# Side-chain changes in a minibinder against a YbhB/YbcL family protein

The target was the YbhB/YbcL family Raf kinase inhibitor-like protein from Croceicoccus ponticola.

Target sequence: MLISLPDLPPDGMIPRKFTCDGDDFSPALAWTDPPAGTQSFVVIVDDPDAPGRTFAHWAAFDIGASVRRLGEGAGNATAAGFSQANNDFGTVGYRGPCPPRGHGAHTYRFRLLALDVAKLPAGRSPTVAQVERNATRHELASAMVTARYRRD

Starting binder sequence: DVTPQQILNFIRYFAKEHPGIPQFKELADRQANAKTEREAYDIFEEAFRVAIKHGAADHPEVRGQLESMYRDVREQKAALN

Backbone model:
Amino acid sequence: MLISLPDLPPDGMIPRKFTCDGDDFSPALAWTDPPAGTQSFVVIVDDPDAPGRTFAHWAAFDIGASVRRLGEGAGNATAAGFSQANNDFGTVGYRGPCPPRGHGAHTYRFRLLALDVAKLPAGRSPTVAQVERNATRHELASAMVTARYRRD
Amino acid sequence: DVTPQQILNFIRYFAKEHPGIPQFKELADRQANAKTEREAYDIFEEAFRVAIKHGAADHPEVRGQLESMYRDVREQKAALN
């Protein structure tokens, strides 16, 4: 199983459009070759370079088994056909990279989990951490792509 | 879960970014010597109040991380009972 960011330039830097320095839209995501038995997907975006602990930017879950991509801005829409978690900014859905100026580049993880359940039992109003914890119990496969962002 | 080491790292971040607020260095030193998880959580809650009082977490990502960790620390403290 492979995941990609179709709009990621060759230098691996996240375009400003997808960050706090632009429109803060979620980037398009695409994936291939999920394992047999996949009933749903989870997408998780986080920043392990944040100063305290891994900072969660987005989780989308209950993504249908036939889905192979999310379009640009999928994390900003409320009628997206999938569920979304509370990010570490305290909002539901995607908020993009916003590292402190002058602290160098942060590496962001865009992770895909293929699950053996159609609906994740995450409870009401889950955090990204709660979604991830529940998703790993149902994981058939995972894939990751990384991208970097810095602010001068 | 929020760990005592993650708390220490974040308080040290505040001490480095705000050398004019001596409480952050003092709290980092206390956190480095904390003997229990409850003590570590209490020190973080104090660091949270210091950061809010001095406007040290005005950056949205820093504020979000501070508030997210504070919420989890409160839940983890409650679970120690």

All structures and effects on binding described here were a model's predictions, and none was measured.

## Val2Phe + Gln65Ile

In the starting binder, the first parent, Val2 lay in a loop and grazed the target's Arg53. Gln65, in helix 4, rested against the target's Pro51 and Phe55 and hydrogen-bonded to the backbone of Gly52 and Arg53.

With Val2Phe + Gln65Ile, predicted affinity fell far below the parent's, and the pair was dropped. The model could not place the binder reliably. Isoleucine cannot make glutamine's hydrogen bonds and branches close to the backbone, which may have mattered, but the added phenylalanine could also have been responsible.

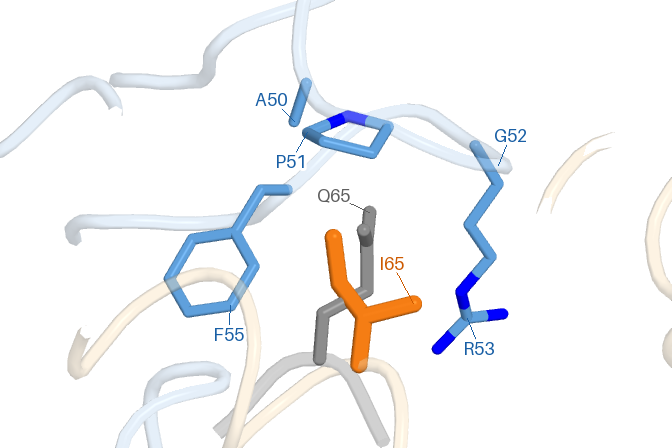
Gln65Ile near the target's Pro51, Gly52, Arg53 and Phe55, with the old side chain gray, the new one orange and target residues blue. These views use one predicted model apiece and draw its polar contacts as dashes; only those that persist from model to model count as bonds in the text.

## Phe10Trp

Phe10, in the binder's helix 1, lay against the target's Pro51 and Gly52.

When Phe10Trp was modeled, the complex was greatly destabilized, and the parent stayed. No dependable binding arrangement emerged. Proline and glycine offer a shallow surface close to the backbone, and the larger indole ring probably could not settle there.

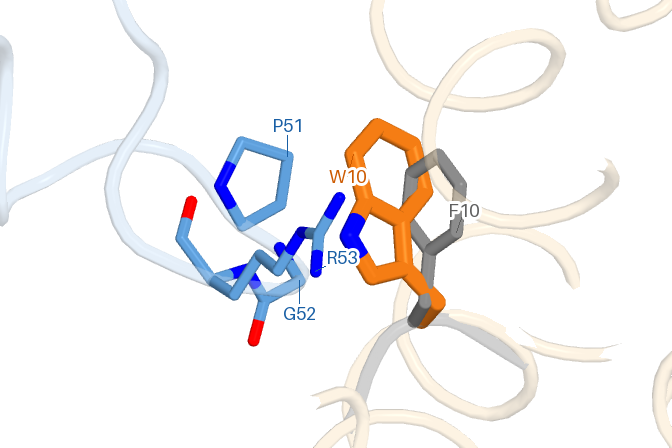
Phe10Trp laid onto the parent's pose, beside the target's Pro51, Gly52 and Arg53.

## Glu17Arg + Glu61Arg

The binder's Glu17, in helix 1, hydrogen-bonded to the target's His103. Glu61, in helix 4, touched the target's Phe55, Phe89 and Cys98 and bonded to the Cys98 backbone, while sitting near the similarly charged Asp47.

Judged against the parent, this variant's predicted hold was far looser, so it was discarded. Its position on the target was uncertain. Any relief of repulsion from Asp47 may have been outweighed by losing the His103 bond or by putting a bulky cation among nonpolar groups.

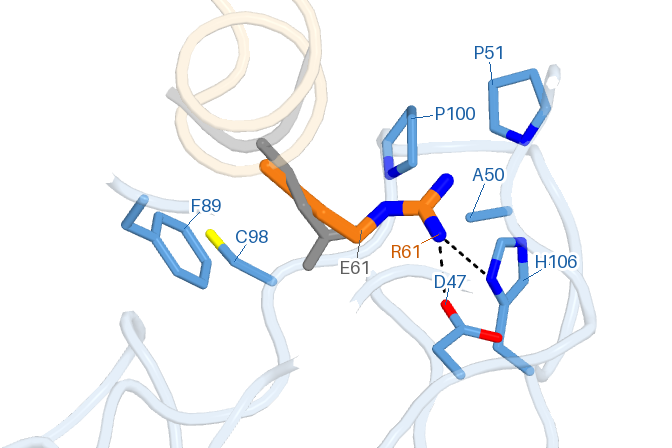
Glu61Arg among target residues including Asp47, Phe89 and Cys98.

## Gln6Asn + Phe10Ala

Both changes shortened side chains in the binder's helix 1, where Gln6 met the target's Gly52 and Arg53, and Phe10 covered Pro51 and Gly52.

Computed affinity diminished sharply, and the parent was kept. The model found no convincing complex. Smaller residues presumably left this target loop poorly covered, although the loss could not be assigned to either change.

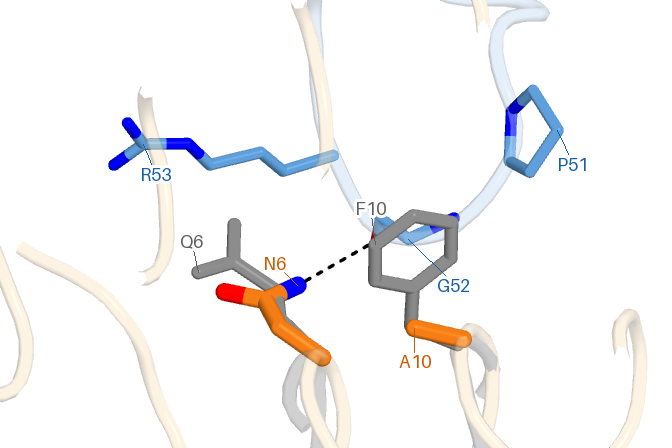
Gln6Asn + Phe10Ala opposite the target's Pro51, Gly52 and Arg53.

## Gln65Met

This change replaced only the binder's Gln65, which touched the target's Pro51 and Phe55 and bonded to the Gly52 and Arg53 backbone.

When Gln65Met was modeled, the complex was strongly stabilized, and the variant became the parent. Met65 nestled against the target's Arg53 and Phe55, and the backbone of the binder's Asp1 gained a hydrogen bond to Arg53. Glutamine's bonds were evidently dispensable. Methionine, unbranched and flexible like glutamine, likely offered better nonpolar packing without paying to strip water from an amide.

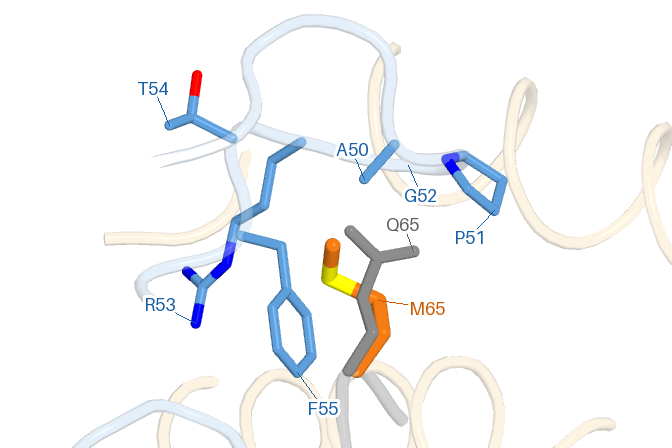
Gln65Met beside the target's Ala50 to Phe55 segment.

## Asp72Tyr

Asp72, farther along the binder's helix 4, formed a salt bridge with the target's Arg53.

Against the parent, the Asp72Tyr variant's modeled grip was much weaker, and it was set aside. It had no trustworthy pose. Tyrosine can stack on arginine, but here that apparently could not replace a compact, negatively charged partner.

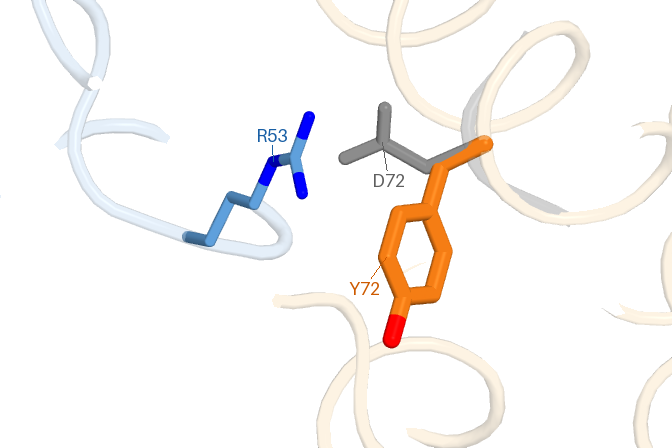
Asp72Tyr laid onto the parent's pose, next to the target's Arg53.

## Tyr13Phe + Glu61Met

Tyr13, in the binder's helix 1, leaned on the target's Pro51 and His103. Glu61 still lay among the target's Phe55, Phe89 and Cys98, bonded to the Cys98 backbone and close to Asp47.

Predicted affinity improved over the parent's, and both changes were carried forward. Phe13 kept the same neighbors, while Met61 contacted the target's Ala50, Pro51, Phe55 and Pro100. Removing a carboxylate near Asp47 and filling a nonpolar site was a plausible explanation, though this pair alone could not establish it.

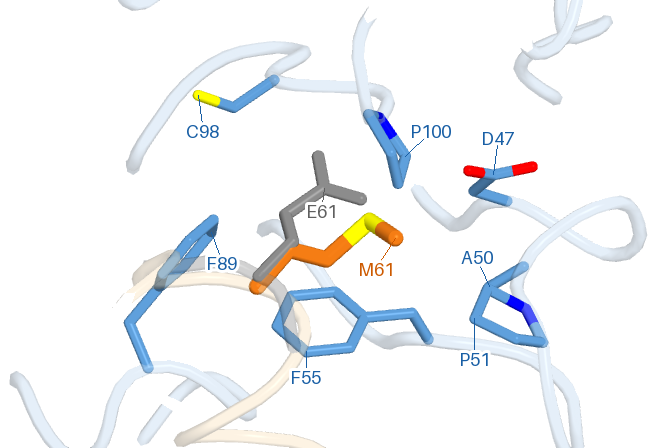
Glu61Met with the target's Asp47, Ala50, Pro51, Phe55 and Pro100.

## Gln6Tyr + Glu17Met

In the parent's helix 1, Gln6 rested on the target's Arg53 and Glu17 hydrogen-bonded to His103.

Modeling this pair destabilized the complex substantially, so neither change was kept. Tyr6 still met Arg53, but Met17 only brushed the target's Arg101, and the binder's Asp1 lost its backbone bond to Arg53. Giving up polar anchors at both ends of the helix probably contributed.

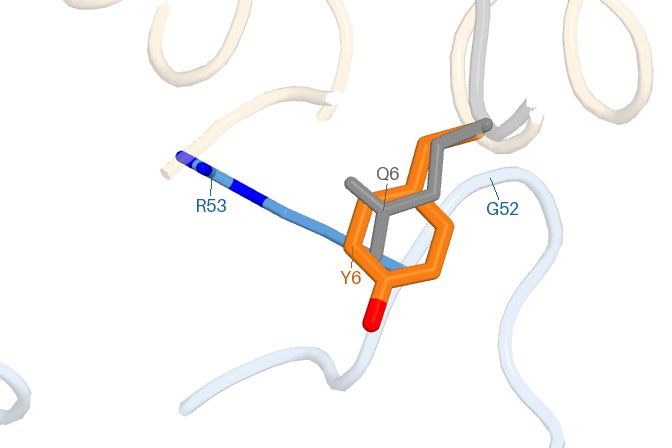
Gln6Tyr beside the target's Gly52 and Arg53.

## Met61Ala

The binder's Met61 reached the target's Ala50, Pro51, Phe55 and Pro100.

Relative to the parent, the alanine variant's predicted hold was far looser, and methionine stayed. Ala61 touched only the target's Phe55 and Phe89. Because alanine is also uncharged, the result suggested that avoiding repulsion from Asp47 was not enough: the site also needed filling.

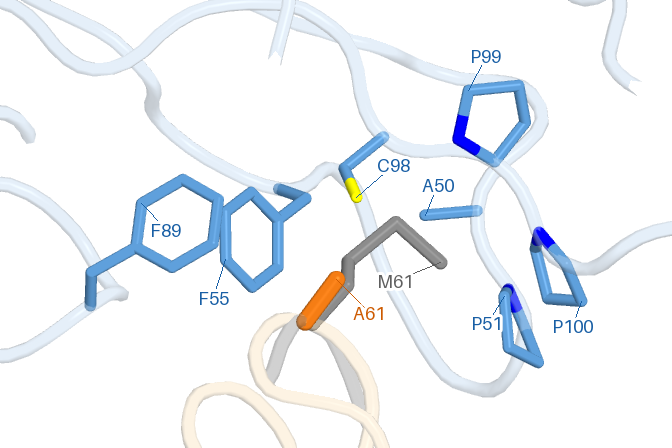
Met61Ala among target residues including Ala50, Pro51, Phe55, Phe89 and Pro100.

## Met61Tyr + Ser68Glu

Both positions lay in the binder's helix 4. Met61 sat against the target's Ala50, Pro51, Phe55 and Pro100, and Ser68 hydrogen-bonded to Arg53.

Expected affinity dropped steeply, leaving the parent in place. The model could not settle on a binding mode. A rigid ring may have fitted poorly at 61, or glutamate may have been too long at 68, where it would also have neighbored the binder's acidic Asp72.

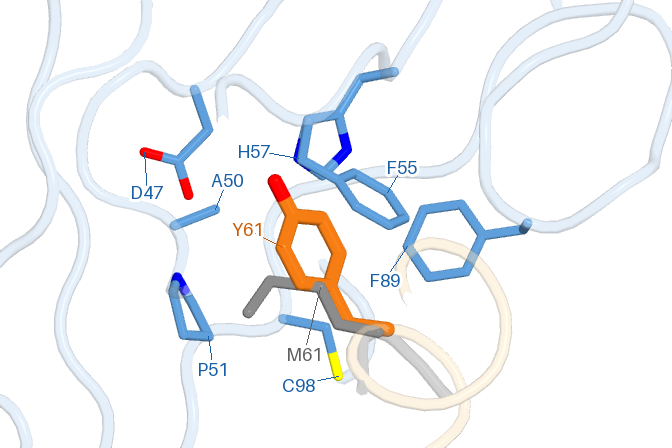
Met61Tyr laid onto the parent's pose, near the target's Ala50, Pro51, Phe55, His57 and Phe89.

## Met65Phe + Arg71Ala

The binder's Met65 lay against the target's Arg53 and Phe55. Arg71, also in helix 4, had no consistent contact with the target.

When these changes were modeled, the complex was severely destabilized, and they were abandoned. No reliable placement remained. Phe65 was the likelier cause, as a stiff ring cannot bend like methionine, but Arg71 might have supported the binder's own fold.

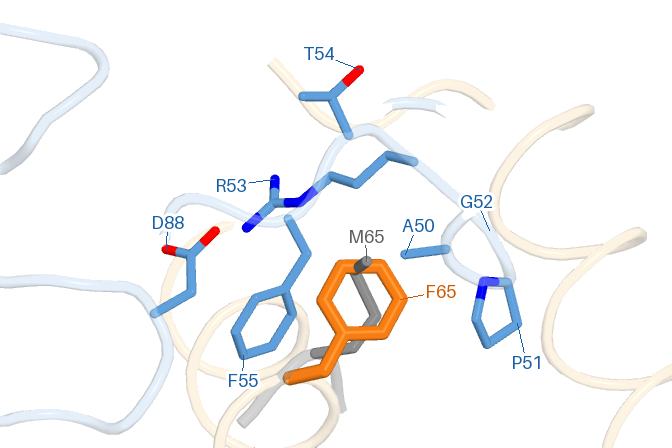
Met65Phe near the target's Arg53, Phe55 and Asp88.

## Phe13Tyr

This change restored the hydroxyl at binder position 13, where phenylalanine contacted the target's Pro51 and His103.

The variant's predicted hold was neither firmer nor looser than the parent's, and Phe13 was retained. Tyr13 touched the same residues, so the hydroxyl seemed unimportant. This reversal also pointed to Glu61Met as the source of the earlier gain from Tyr13Phe + Glu61Met.

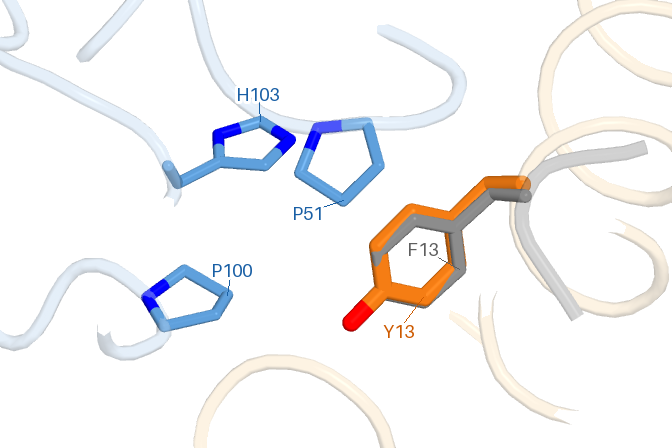
Phe13Tyr beside the target's Pro51, Pro100 and His103.

## Gln6Glu + His59Asn

The binder's Gln6 touched the target's Arg53. His59, in the loop before helix 4, lay on the target's Cys98 and Pro100 and hydrogen-bonded to Arg151 and the Cys98 backbone.

Computed affinity rose, and this variant became the parent. Glu6 contacted the target's Gly52 and Arg53, while Asn59 kept only the Cys98 backbone bond. The binder's Pro60 and Met61 now also pressed against Cys98. The smaller asparagine may have let its neighbors approach, and glutamate may have complemented Arg53's charge, although no salt bridge appeared. Neither change could be credited alone.

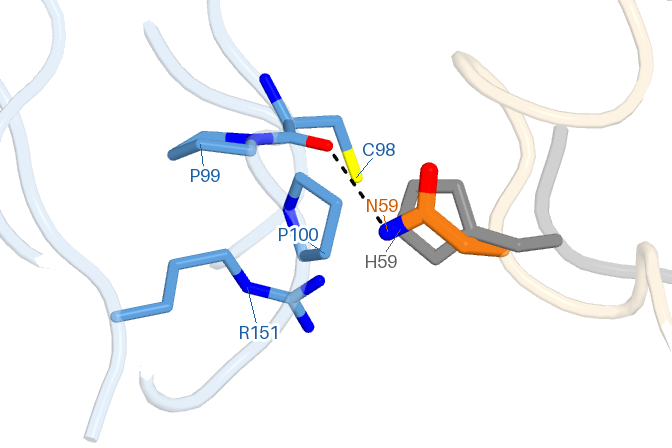
His59Asn with the target's Cys98, Pro99, Pro100 and Arg151.

## Phe13Met + Ser68Glu

The parent's Phe13 lay against the target's Pro51, Pro100 and His103, and its Ser68 bonded to Arg53.

Once the pair was modeled, the complex was greatly destabilized, and the parent stood. The binder's orientation was unresolved. Losing a flat ring against the prolines may have hurt. Ser68Glu had now featured in two heavy losses, making it suspect, but it was never tested alone.

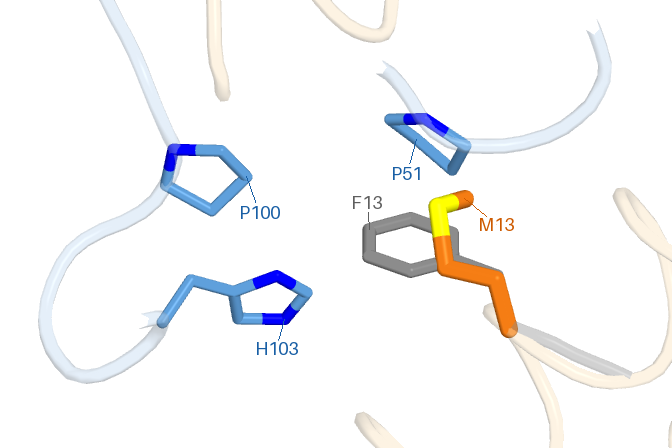
Phe13Met laid onto the parent's pose, near the target's Pro51, Pro100 and His103.

## Met69Tyr

Met69, in the binder's helix 4, rested on the target's Arg53.

Compared with the parent, the Met69Tyr variant's predicted hold was much looser, and it was rejected. Tyr69 kept that contact and added a hydrogen bond to the Arg53 backbone, while the binder's Met65 gained contact with the target's Pro51. However, the binder's Phe10 came away from Pro51 and Gly52, and Met61 from Pro51. The bulky ring seemed to gain a local bond at the expense of more valuable packing nearby.

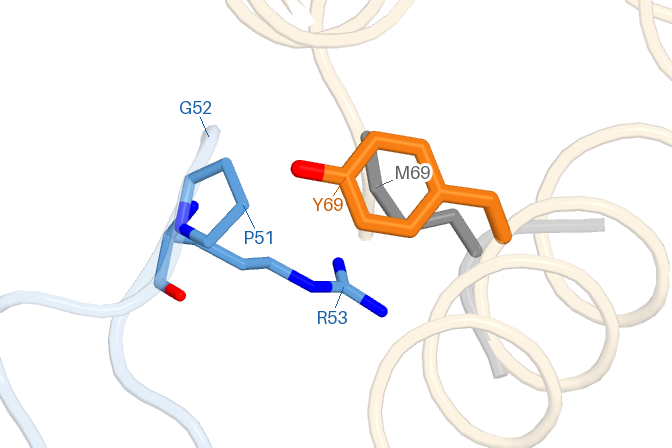
Met69Tyr beside the target's Pro51, Gly52 and Arg53.

## Glu6Trp + Asn59Ile

The binder's Glu6 met the target's Gly52 and Arg53, and Asn59 hydrogen-bonded to the Cys98 backbone.

Predicted affinity fell far short of the parent's, and neither change survived. The model gave no credible arrangement. Isoleucine's side chain cannot hydrogen-bond, and tryptophan brought bulk without negative charge, so either could have been responsible.

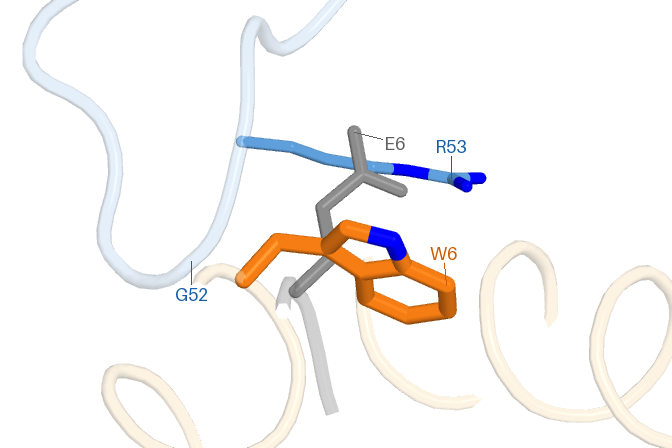
Glu6Trp near the target's Gly52 and Arg53.

## Glu17Asp

The binder's Glu17 both touched and hydrogen-bonded to the target's His103.

When Glu17Asp was modeled, the complex's stability was essentially unaffected, and glutamate stayed. Asp17 preserved the bond but not the packing, while the binder's Met69 picked up the target's Gly52. The carboxylate apparently mattered more than the length of its linker.

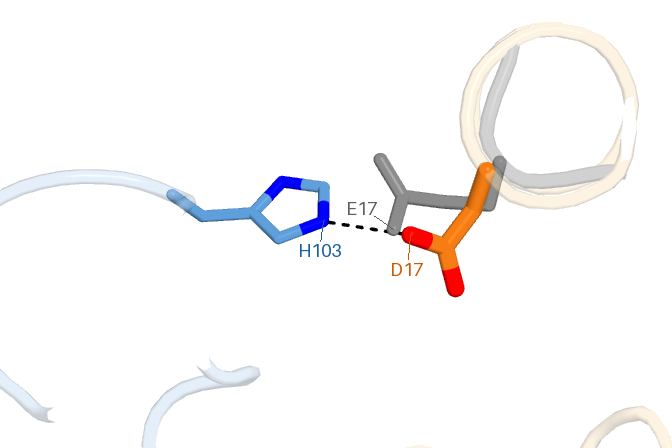
Glu17Asp beside the target's His103.

## Glu6Arg

This change reversed the charge of the binder's Glu6, which lay against the target's Gly52 and Arg53.

The variant's computed grip was looser than the parent's, so Glu6 remained. Arg6 touched only Arg53, and the binder's Asp1 lost its backbone bond to that residue. Repulsion between the arginines, or simply the greater bulk, may have disturbed this corner of the interface.

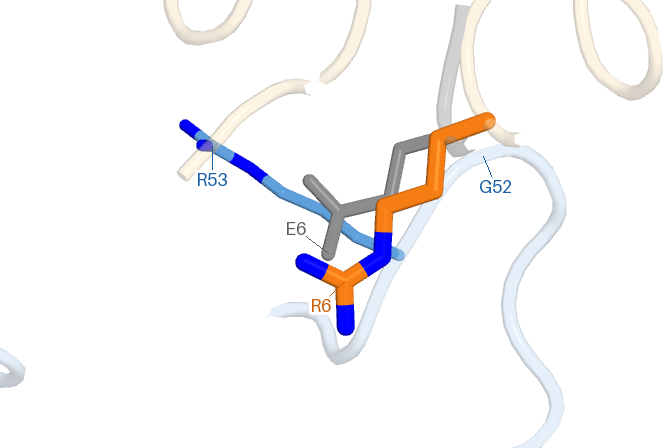
Glu6Arg next to the target's Gly52 and Arg53.

## Glu6Tyr + Pro60Glu

The binder's Glu6 contacted the target's Gly52 and Arg53. Pro60, at the start of helix 4, sat against the target's Phe89 and Cys98.

Predicted affinity diminished greatly, and the parent was kept. Tyr6 retained its neighbors, but the binder's Asp1 again lost its bond to Arg53. Glu60 stayed on Phe89 and formed a salt bridge with the target's Arg95, while leaving Cys98. The new ion pair apparently could not offset these losses, and removing proline may also have loosened the helix's start.

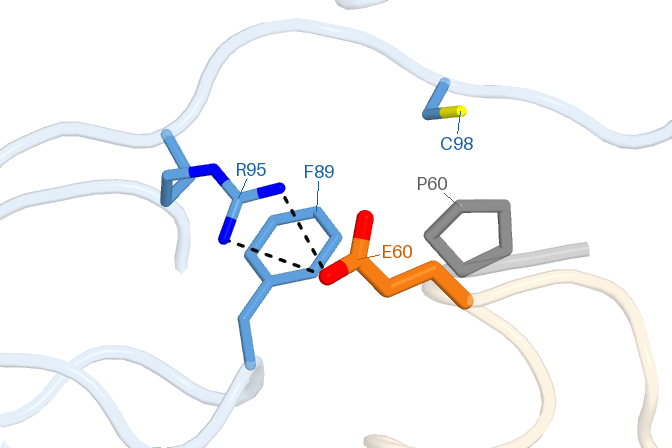
Pro60Glu with the target's Phe89, Arg95 and Cys98.

## The resulting binder and the target's preferences

The best design overall carried Gln6Glu + Tyr13Phe + His59Asn + Glu61Met + Gln65Met. It was predicted to bind far better than the starting binder, with a confidently modeled interface.

Final binder sequence: DVTPQEILNFIRFFAKEHPGIPQFKELADRQANAKTEREAYDIFEEAFRVAIKHGAADNPMVRGMLESMYRDVREQKAALN

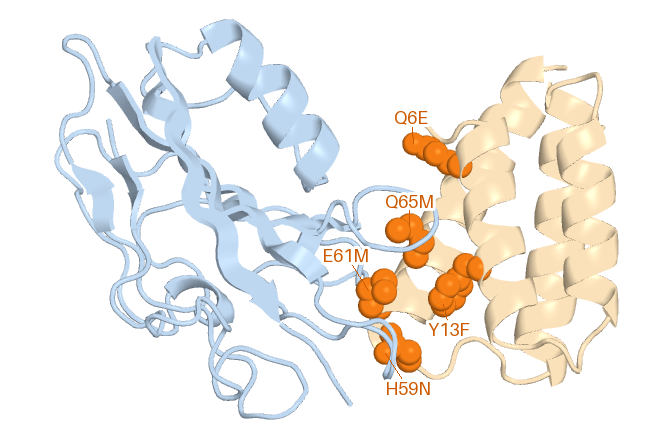
The final complex, with the target pale blue, the binder pale orange and the side chains that differ from the start as orange spheres.

Most clearly, the predictions favored long, flexible, nonpolar side chains in the binder's helix 4. Met61 filled the site bounded by the target's Ala50, Pro51, Phe55, Phe89, Cys98 and Pro100, while Met65 and Met69 lay along Arg53, with Met65 also reaching Phe55. In helix 1, they favored phenylalanine at 10, over the target's Pro51 and Gly52, and accepted either phenylalanine or tyrosine at 13.

Around this core, the favored binder met the target's Arg53 with Asp72, Ser68, Glu6 and the Asp1 backbone. It offered the target's His103 a carboxylate of either length at 17, and met Cys98 with a hydrogen-bonding Asn59 and a compact Pro60.

The predictions argued against alanine at 61, arginine at 6, and larger aromatic rings at 10, 69 or 72. Branched or aromatic residues at 65, glutamate at 68 and aromatics at 6 were also suspect, though tested only in pairs. A new hydrogen bond or salt bridge did not rescue variants that gave up existing contacts.